Editing a nanobody against bacterial Dps

A phenylalanine sits among leucines and a valine on one helix of our target, Dps, the bacterial DNA starvation/stationary phase protection protein. Our starting nanobody was modelled over this greasy patch. All structures and binding outcomes here were computed, and none was measured.

The target: MFDTRNDLPANVRTQVIELLNARLADAIDLGTQTKHAHWNVKGPNFIALHELFDQVAEHLEDHIDTIAERVTALGGTARGTLAAVARATTLRARCTPKHERRGSAHR

The starting binder: QVQLVESGGGLVQAGGSLRLSCAASGFTFSIYIMAWYRQAPGKEREWVAAISPLGDLTKYADSVKGRFTISRDNAKNTVYLQMNSLKPEDTAVYYCYVIAYGAYWGQGTQVTVSA

Predicted complex (target, then binder):
């Protein structure tokens, strides 16, 4: 069918761009979730947790850039604005107000 | 729906070992930081250990460093806590936790360490 060259048929190219933009939205959403946890961690061990969260966040930032660059290399537009991410993300760990955090020192 | 199910707790003598497991479902396990917390009676829940999505970065509370090891198997959607050289002060309910916007906790598994 196709090799790895950048001359894919237009319909395949469009499908790959849409897949990559979906993954971009997920990665950006996960990055904000990680920063949210970073800002809200408490307790005597918060430095160790901050270090872990920072390292994971750095890896995510690199991943986000790689995805976005792949989209633009295929002739697409990387859709990474806050509104675009909120509409497109598939991560389910969002604000469901019925979930209660149990025994968290932060709460 | 996110579900976390801990197992492996029990009664053990001081100096002994236990291995806890947490089976996860309802989310993409391999992209999230996972953690263990514990809560002793009359005390606030405290963080014990955390592990990066790929398992290559781990961090521990000072009170357990060198004795406990967190690990994960992304093919099985499972996070583990190997607890060695157990002390009576490790007695607590141990909870699995996913680091996300929402606080998703398991039901916990009781660990009791007798003198």
């Amino acid at each position: 069918m196709f090799d790895t060259r950048n001359d894919l048929p237009a319909n395949v190219r469009t499908q790959v761009i849409e897949l990559l933009n979906a993954r971009l939205a997920d990665a950006i959403d996960l990055g904000t979730q990680t920063k949210h946890a970073h800002w809200n961690v408490k307790g005597p061990n918060f430095i160790a947790l901050h270090e872990l969260f920072d390292q994971v966040a750095e890896h995510l930032e690199d991943h986000i850039d790689t995805i976005a660059e792949r989209v633009t290399a295929l002739g697409g537009t990387a859709r990474g604005t806050l509104a675009a991410v909120a509409r497109a993300t598939t991560l389910r760990a969002r604000c469901t107000p019925k979930h209660e955090r149990r025994g968290s020192a932060h709460r | 729906q996110v579900q976390l199910v801990e197992s492996g707790g029990g009664l053990v003598q001081a100096g002994g070992s236990l291995r806890l497991s947490c089976a996860a479902s309802g989310f993409t396990f391999s992209i999230y930081i996972m953690a263990w917390y514990r809560q002793a009676p009359g005390k606030e829940r405290e963080w014990v250990a955390a592990i990066s999505p790929l398992g290559d970065l781990t961090k521990y509370a000072d009170s357990v460093k060198g004795r406990f090891t967190i690990s994960r198997d992304n093919a099985k959607n499972t996070v583990y806590l190997q607890m060695n050289s157990l002390k009576p002060e490790d007695t607590a309910v141990y909870y699995c936790y996913v680091i996300a916007y929402g606080a998703y906790w398991g039901q916990g598994t009781q660990v009791t360490v007798s003198a």

Numbering runs sequentially along each chain, without an antibody scheme. Each design was made from the best one so far, which we'll call the parent.

We began with A50I and A103E. The binder's Ala50, in CDR2, grazed target Leu49 and Leu52, and Ala103, in CDR3, grazed target Glu100. With these edits introduced, predicted binding weakened greatly. No reliable pose emerged, so crowding at position 50 was only a guess.

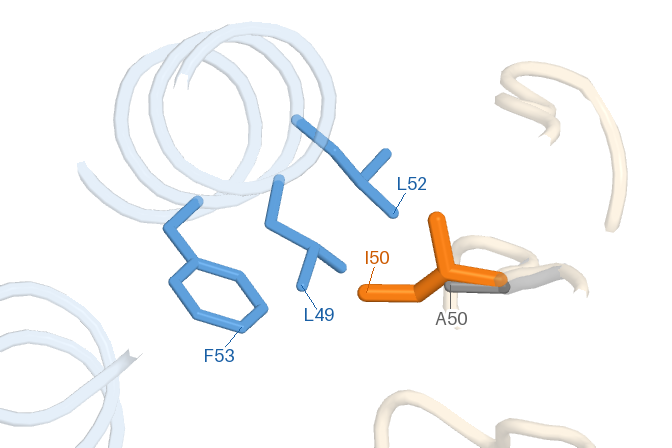
A50I laid onto the parent's pose, with the old side chain gray, the new one orange, and target Leu49, Leu52 and Phe53 blue. Dashes in these pictures mark polar contacts in a single prediction; the text goes by what most predictions agree on, which may be fewer bonds.

Next came I31L and Y32F in CDR1, where both old residues rested on target Leu30. These seemed to leave predicted affinity lower. Both replacements kept Leu30, and Leu31 reached target Leu91, but the pose shifted and binder Tyr101 left target His36 and Arg94, which may have outweighed the gain.

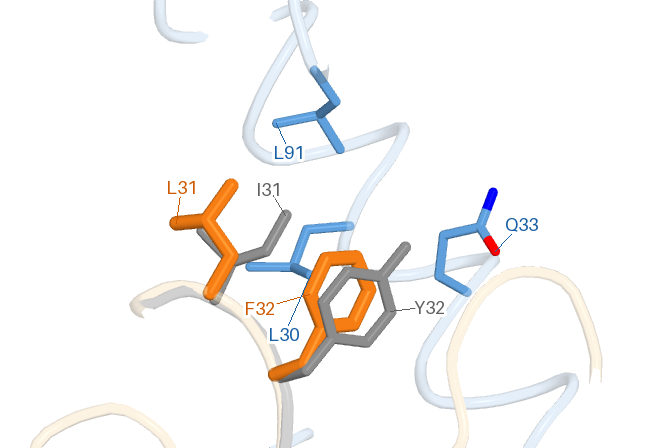
I31L and Y32F near target Leu30, Gln33 and Leu91, with the parent laid onto the new pose.

T28W changed a CDR1 threonine that had no stable contact with the target. For this design, computed affinity improved, and it became the parent. The tryptophan lay against target Leu91 and Arg94 in a shifted pose. Its broad ring probably covered surface that threonine was too short to reach.

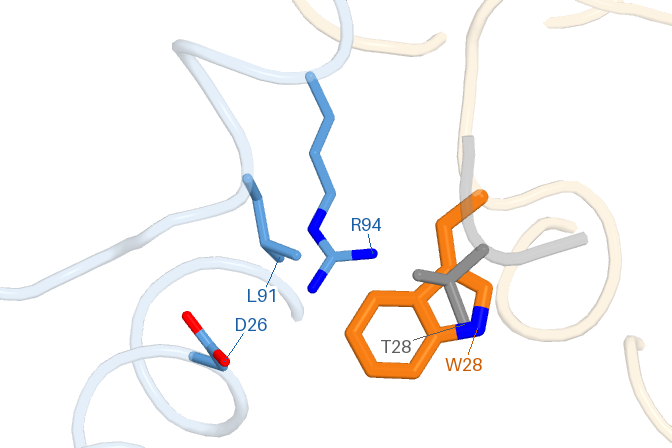
T28W with target Asp26, Leu91 and Arg94.

Then came Y32Q, S52G and L57F. Binder Tyr32 now touched target Leu30 and hydrogen-bonded to Gln33. In CDR2, Ser52 skimmed target Leu52 and Val56, and Leu57 met target Leu52 and Gln55. Against the parent, the prediction was far worse. Without a trustworthy pose, the contacts offered no explanation.

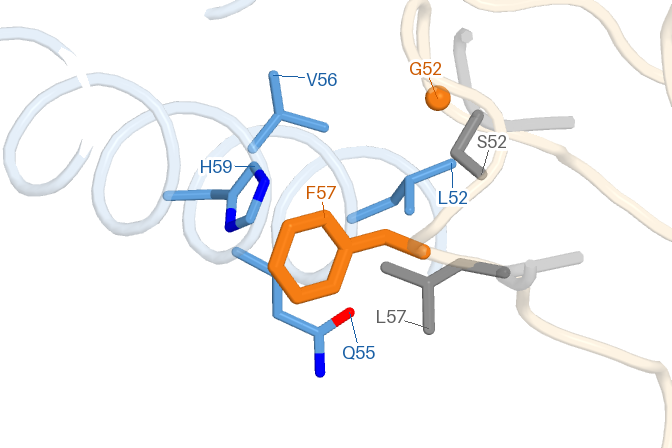
S52G and L57F near target Leu52, Gln55 and Val56.

Y101K replaced a CDR3 tyrosine that hydrogen-bonded to target Asp29 and lay against Gln33, Leu91 and Arg92. It was a setback for predicted binding. The pose moved, and lysine only brushed Gln33 and Arg92. A flexible, charged chain apparently could not stand in for the flat ring.

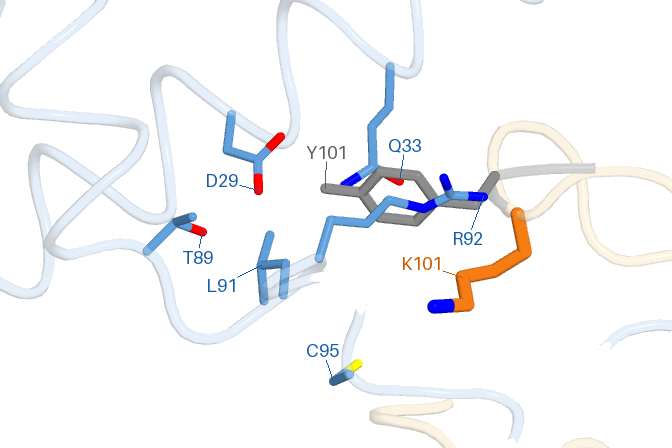
Y101K among target Asp29, Gln33, Leu91 and Arg92.

Also in CDR3 were I99Y and A100F. Ile99 touched target Ala37, while Ala100 scarcely reached target Gln33 and Cys95. With both edits in, modelled binding improved, and they were carried forward. Tyr99 kept Ala37 and added packing and a hydrogen bond with target His36, while Phe100 settled on Cys95. Either ring, or both, may have filled unused space.

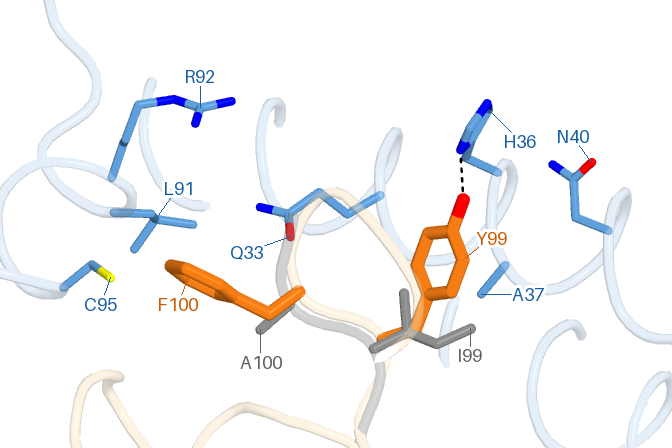
I99Y and A100F with target His36, Ala37 and Cys95.

A50L and S52I enlarged two CDR2 residues in light contact with the target's Leu49, Leu52 and Val56 patch. The pair appeared to leave predicted affinity far lower. There was no dependable pose, perhaps because these positions lie too close to the helix to take bulky side chains.

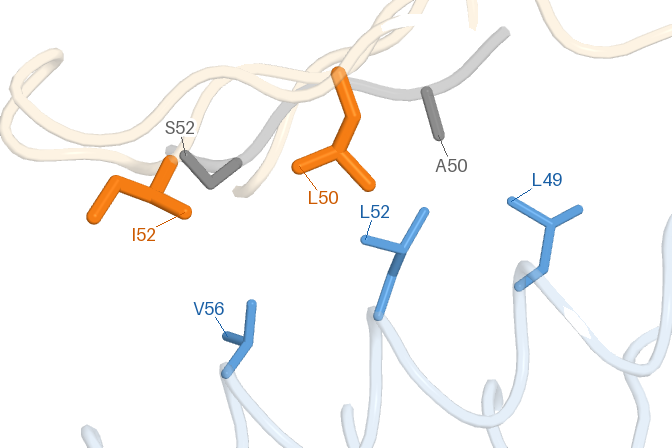
A50L and S52I beside target Leu49, Leu52 and Val56.

Y32R and K59I followed. Tyr32 held target Leu30 and Gln33, while Lys59, in CDR2, lay along target Ala48 and Leu52 and formed a salt bridge with Glu51. Computed affinity declined steeply. Arg32 still bonded to Gln33 but lost the ring's packing, and Ile59 gained target Leu49 but lost the salt bridge. The pose shifted, and either loss could have mattered.

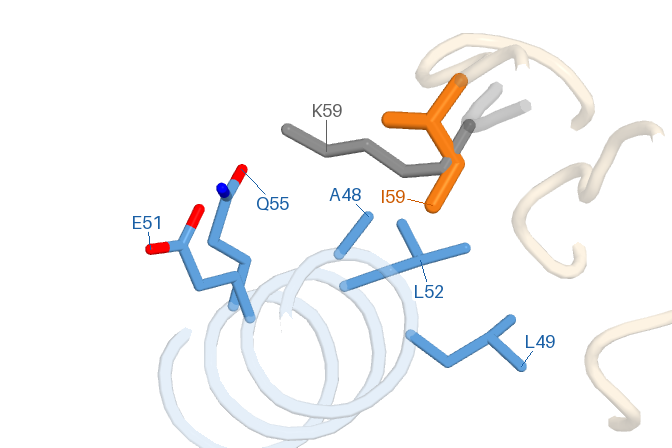
K59I with target Ala48, Leu49, Glu51 and Leu52.

Another design combined G26R, I33V and S52T. In CDR1, Gly26 grazed target Arg94 and Cys95, and Ile33 pressed on target Leu52, Phe53 and Val56. Binder Ser52 skimmed that same helix. The prediction beat the parent's, and all three edits stayed. Val33 kept Phe53 and Val56, Thr52 took up target Leu52, and Arg26 made only glancing contact. The framework also gained contacts with target Pro44 and Leu49. A closer fit seemed plausible, though no single edit could be credited.

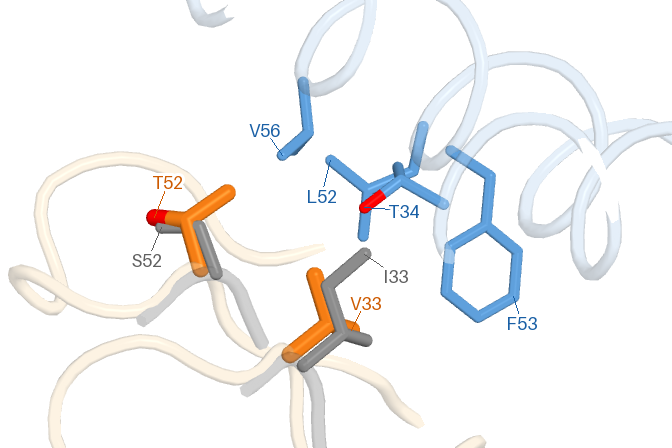
I33V and S52T against target Leu52, Phe53 and Val56.

Y32E, F100Y and Y101W changed three binder rings. Tyr32 met target Leu30 and Gln33, Phe100 met Leu91 and Cys95, and Tyr101 met Asp29, Gln33 and Arg92. Together they were a large setback for predicted binding. In a shifted pose, Glu32 and Tyr100 hardly touched the target, and Trp101 lay on Gln33 and His36 without tyrosine's hydrogen bonds. The grip around Gln33 had probably loosened.

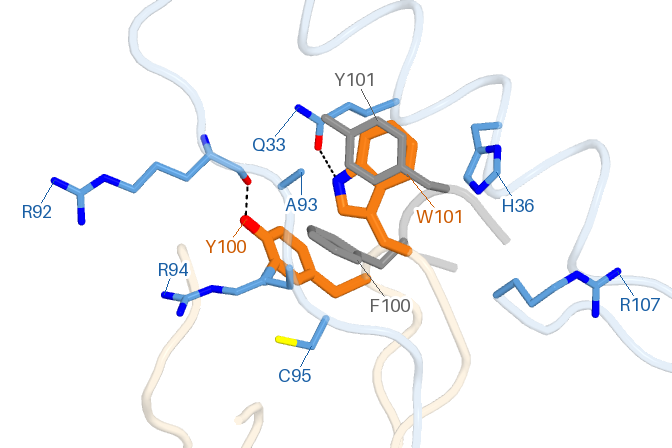
F100Y and Y101W near target Gln33, His36, Arg92 and Cys95.

Next were Y32L, V33I and I51V. Tyr32 held target Leu30 and Gln33, Val33 touched target Phe53 and Val56, and Ile51, in CDR2, brushed target Leu52. Once these went in, modelled binding weakened sharply. Ile33 regained Leu52 and Val51 changed little, but Leu32 lost Gln33 and barely reached Leu30, making the missing tyrosine the likeliest cause.

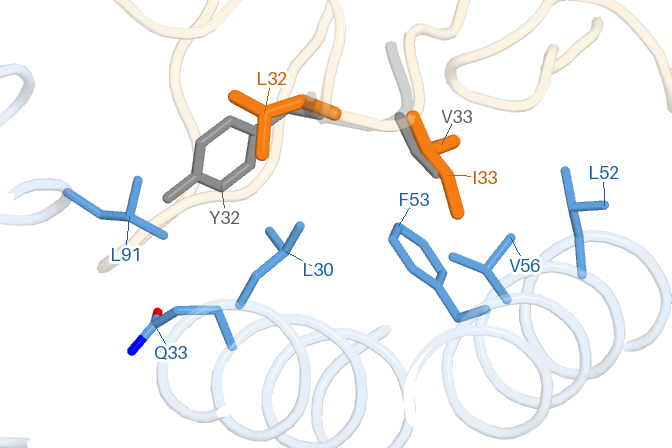
Y32L and V33I with target Leu30, Gln33, Phe53 and Val56.

Y32L was also combined with T52I and K59Q. In the parent, Tyr32 had those same partners, and Thr52 and Lys59 both leaned on target Leu52. This seemed to leave expected affinity much lower. No convincing pose formed. Losing the ring and crowding binder position 52 were both possible reasons.

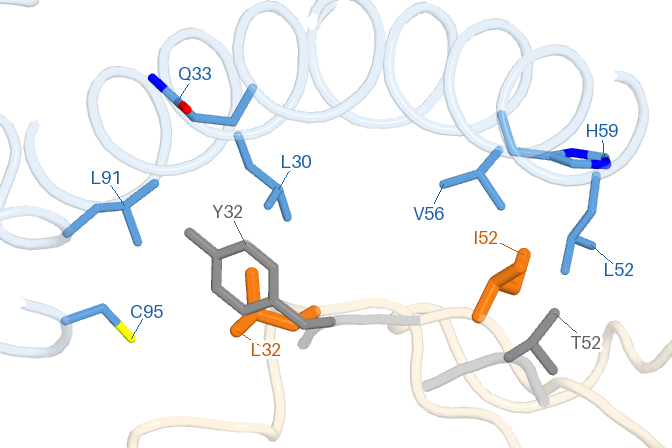
Y32L and T52I near target Leu30, Gln33, Leu52 and Val56.

Y99L, F100S and Y101G replaced the CDR3 rings that covered target Asp29, Gln33, His36, Ala37, Leu91, Arg92 and Cys95. For this design, predicted affinity declined. The binder shifted, Leu99 found target Phe53, and Ser100 and Gly101 made only faint contact. Binder Tyr32 also lost Gln33, suggesting that these rings helped position CDR1.

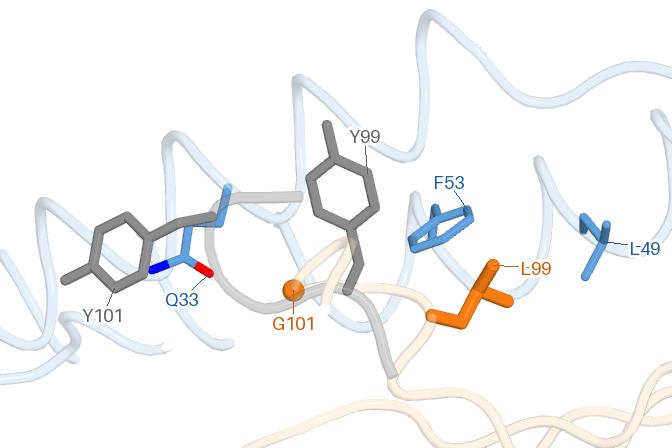
Y99L and Y101G near target Gln33, Leu49 and Phe53, with the parent laid onto the new pose.

Y97R changed a CDR3 tyrosine that just reached target Phe53. Against the parent, the prediction was about equal. Arginine found no steady partner, so this position probably contributed little. Framework packing on target Pro44 and Leu49 gave way to contacts with Leu52, Gln55 and Val56. The parent stayed.

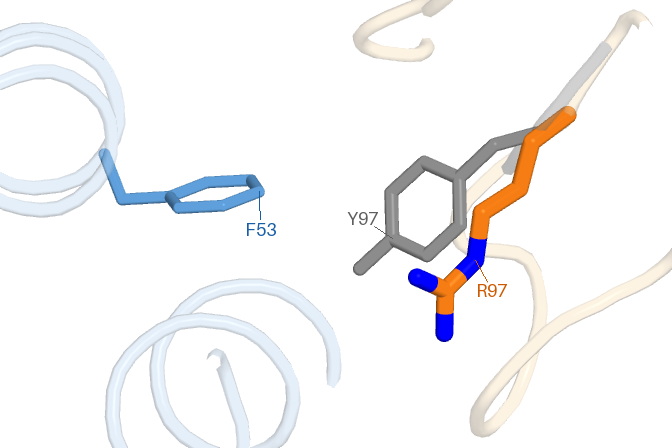
Y97R beside target Phe53.

Then came W28T, I31T and Y99L. Trp28 lay on target Leu91 and Arg94, Ile31 on Leu30 and Leu91, and Tyr99 on His36 and Ala37. The set was a major setback for computed binding. Thr28 hydrogen-bonded to Arg94, Thr31 only grazed Leu30, and Leu99 kept both partners without the hydrogen bond. Lost nonpolar packing in CDR1 likely contributed.

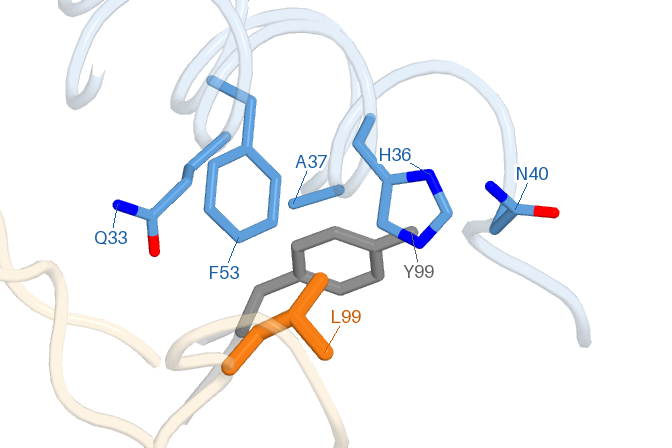
Y99L with target His36, Ala37 and Phe53.

I31P and I51V changed two binder isoleucines, the first on target Leu30 and Leu91, the second at the edge of target Leu52. With these introduced, predicted binding weakened. Val51 stayed peripheral, while Pro31 kept Leu30 but lost Leu91. Proline may have been too short, or may have constrained the loop.

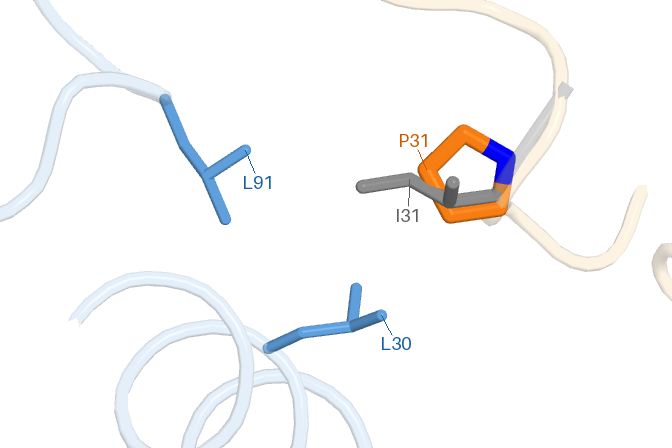
I31P beside target Leu30 and Leu91.

Y99F removed the hydroxyl from a binder tyrosine that hydrogen-bonded to target His36 and rested on His36 and Ala37. It seemed to leave predicted affinity where it was, and the parent was retained. Phenylalanine kept the packing, so the hydrogen bond apparently added little.

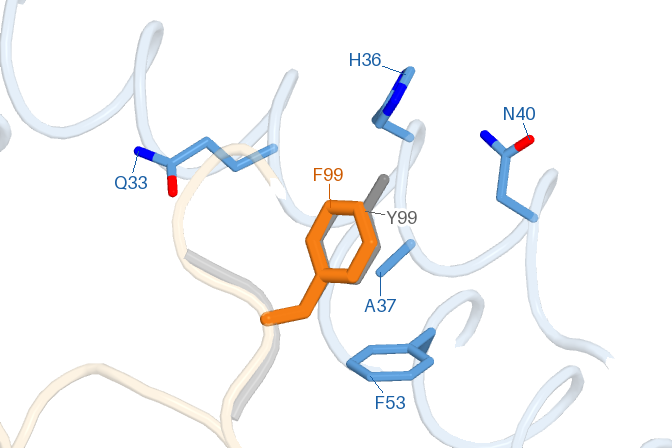
Y99F with target His36, Ala37 and Asn40.

Y32D and A50L replaced the binder tyrosine on target Leu30 and Gln33 and the alanine near target Leu49 and Leu52. For this design, computed affinity fell a long way, and no credible pose remained. A short acid would suit Leu30 poorly, and leucine might crowd position 50, but the effects could not be separated.

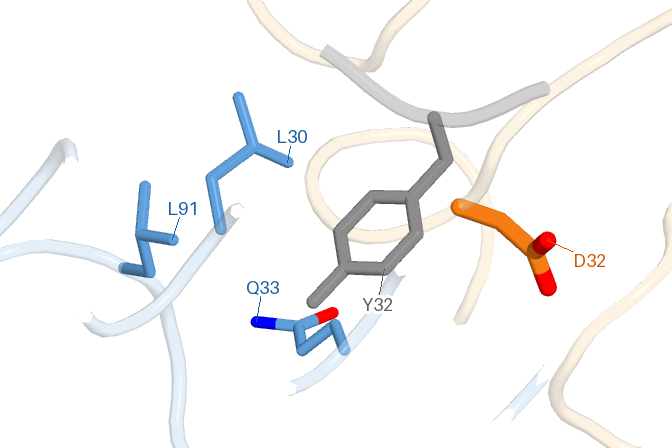
Y32D near target Leu30, Gln33 and Leu91.

The best design overall carried G26R, T28W, I33V, S52T, I99Y and A100F. It was predicted to bind far better than the start, with a confidently modelled interface.

Its sequence: QVQLVESGGGLVQAGGSLRLSCAASRFWFSIYVMAWYRQAPGKEREWVAAITPLGDLTKYADSVKGRFTISRDNAKNTVYLQMNSLKPEDTAVYYCYVYFYGAYWGQGTQVTVSA

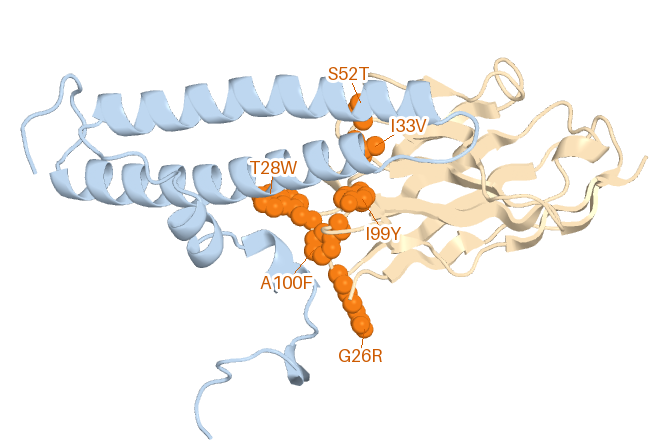
The final complex, with the target pale blue, the binder pale orange, and side chains that differ from the start as orange spheres.

So what did this target want? Around its Leu30, Gln33 and Leu91, the predictions favored large binder side chains: tryptophan at 28, isoleucine at 31, and tyrosines at 32 and 101, which can both pack and hydrogen-bond. Single edits supported positions 28 and 101. Every design replacing Tyr32 fared worse, though each carried other edits. Rings at binder positions 99 and 100 were favored as a pair, reaching target His36, Ala37 and Cys95, with phenylalanine serving about as well as tyrosine at 99.

Over the target's Leu49, Leu52, Phe53 and Val56, the predictions favored compact binder residues, namely Val33, Ala50 and Thr52, bordered by Trp47, Leu57 and Lys59. They argued against stripping the rings around target Gln33, and against leucine or isoleucine at binder position 50 or isoleucine at 52. Those bulkier residues were never tried alone, but no design containing one found a reliable pose, however greasy the patch it faced.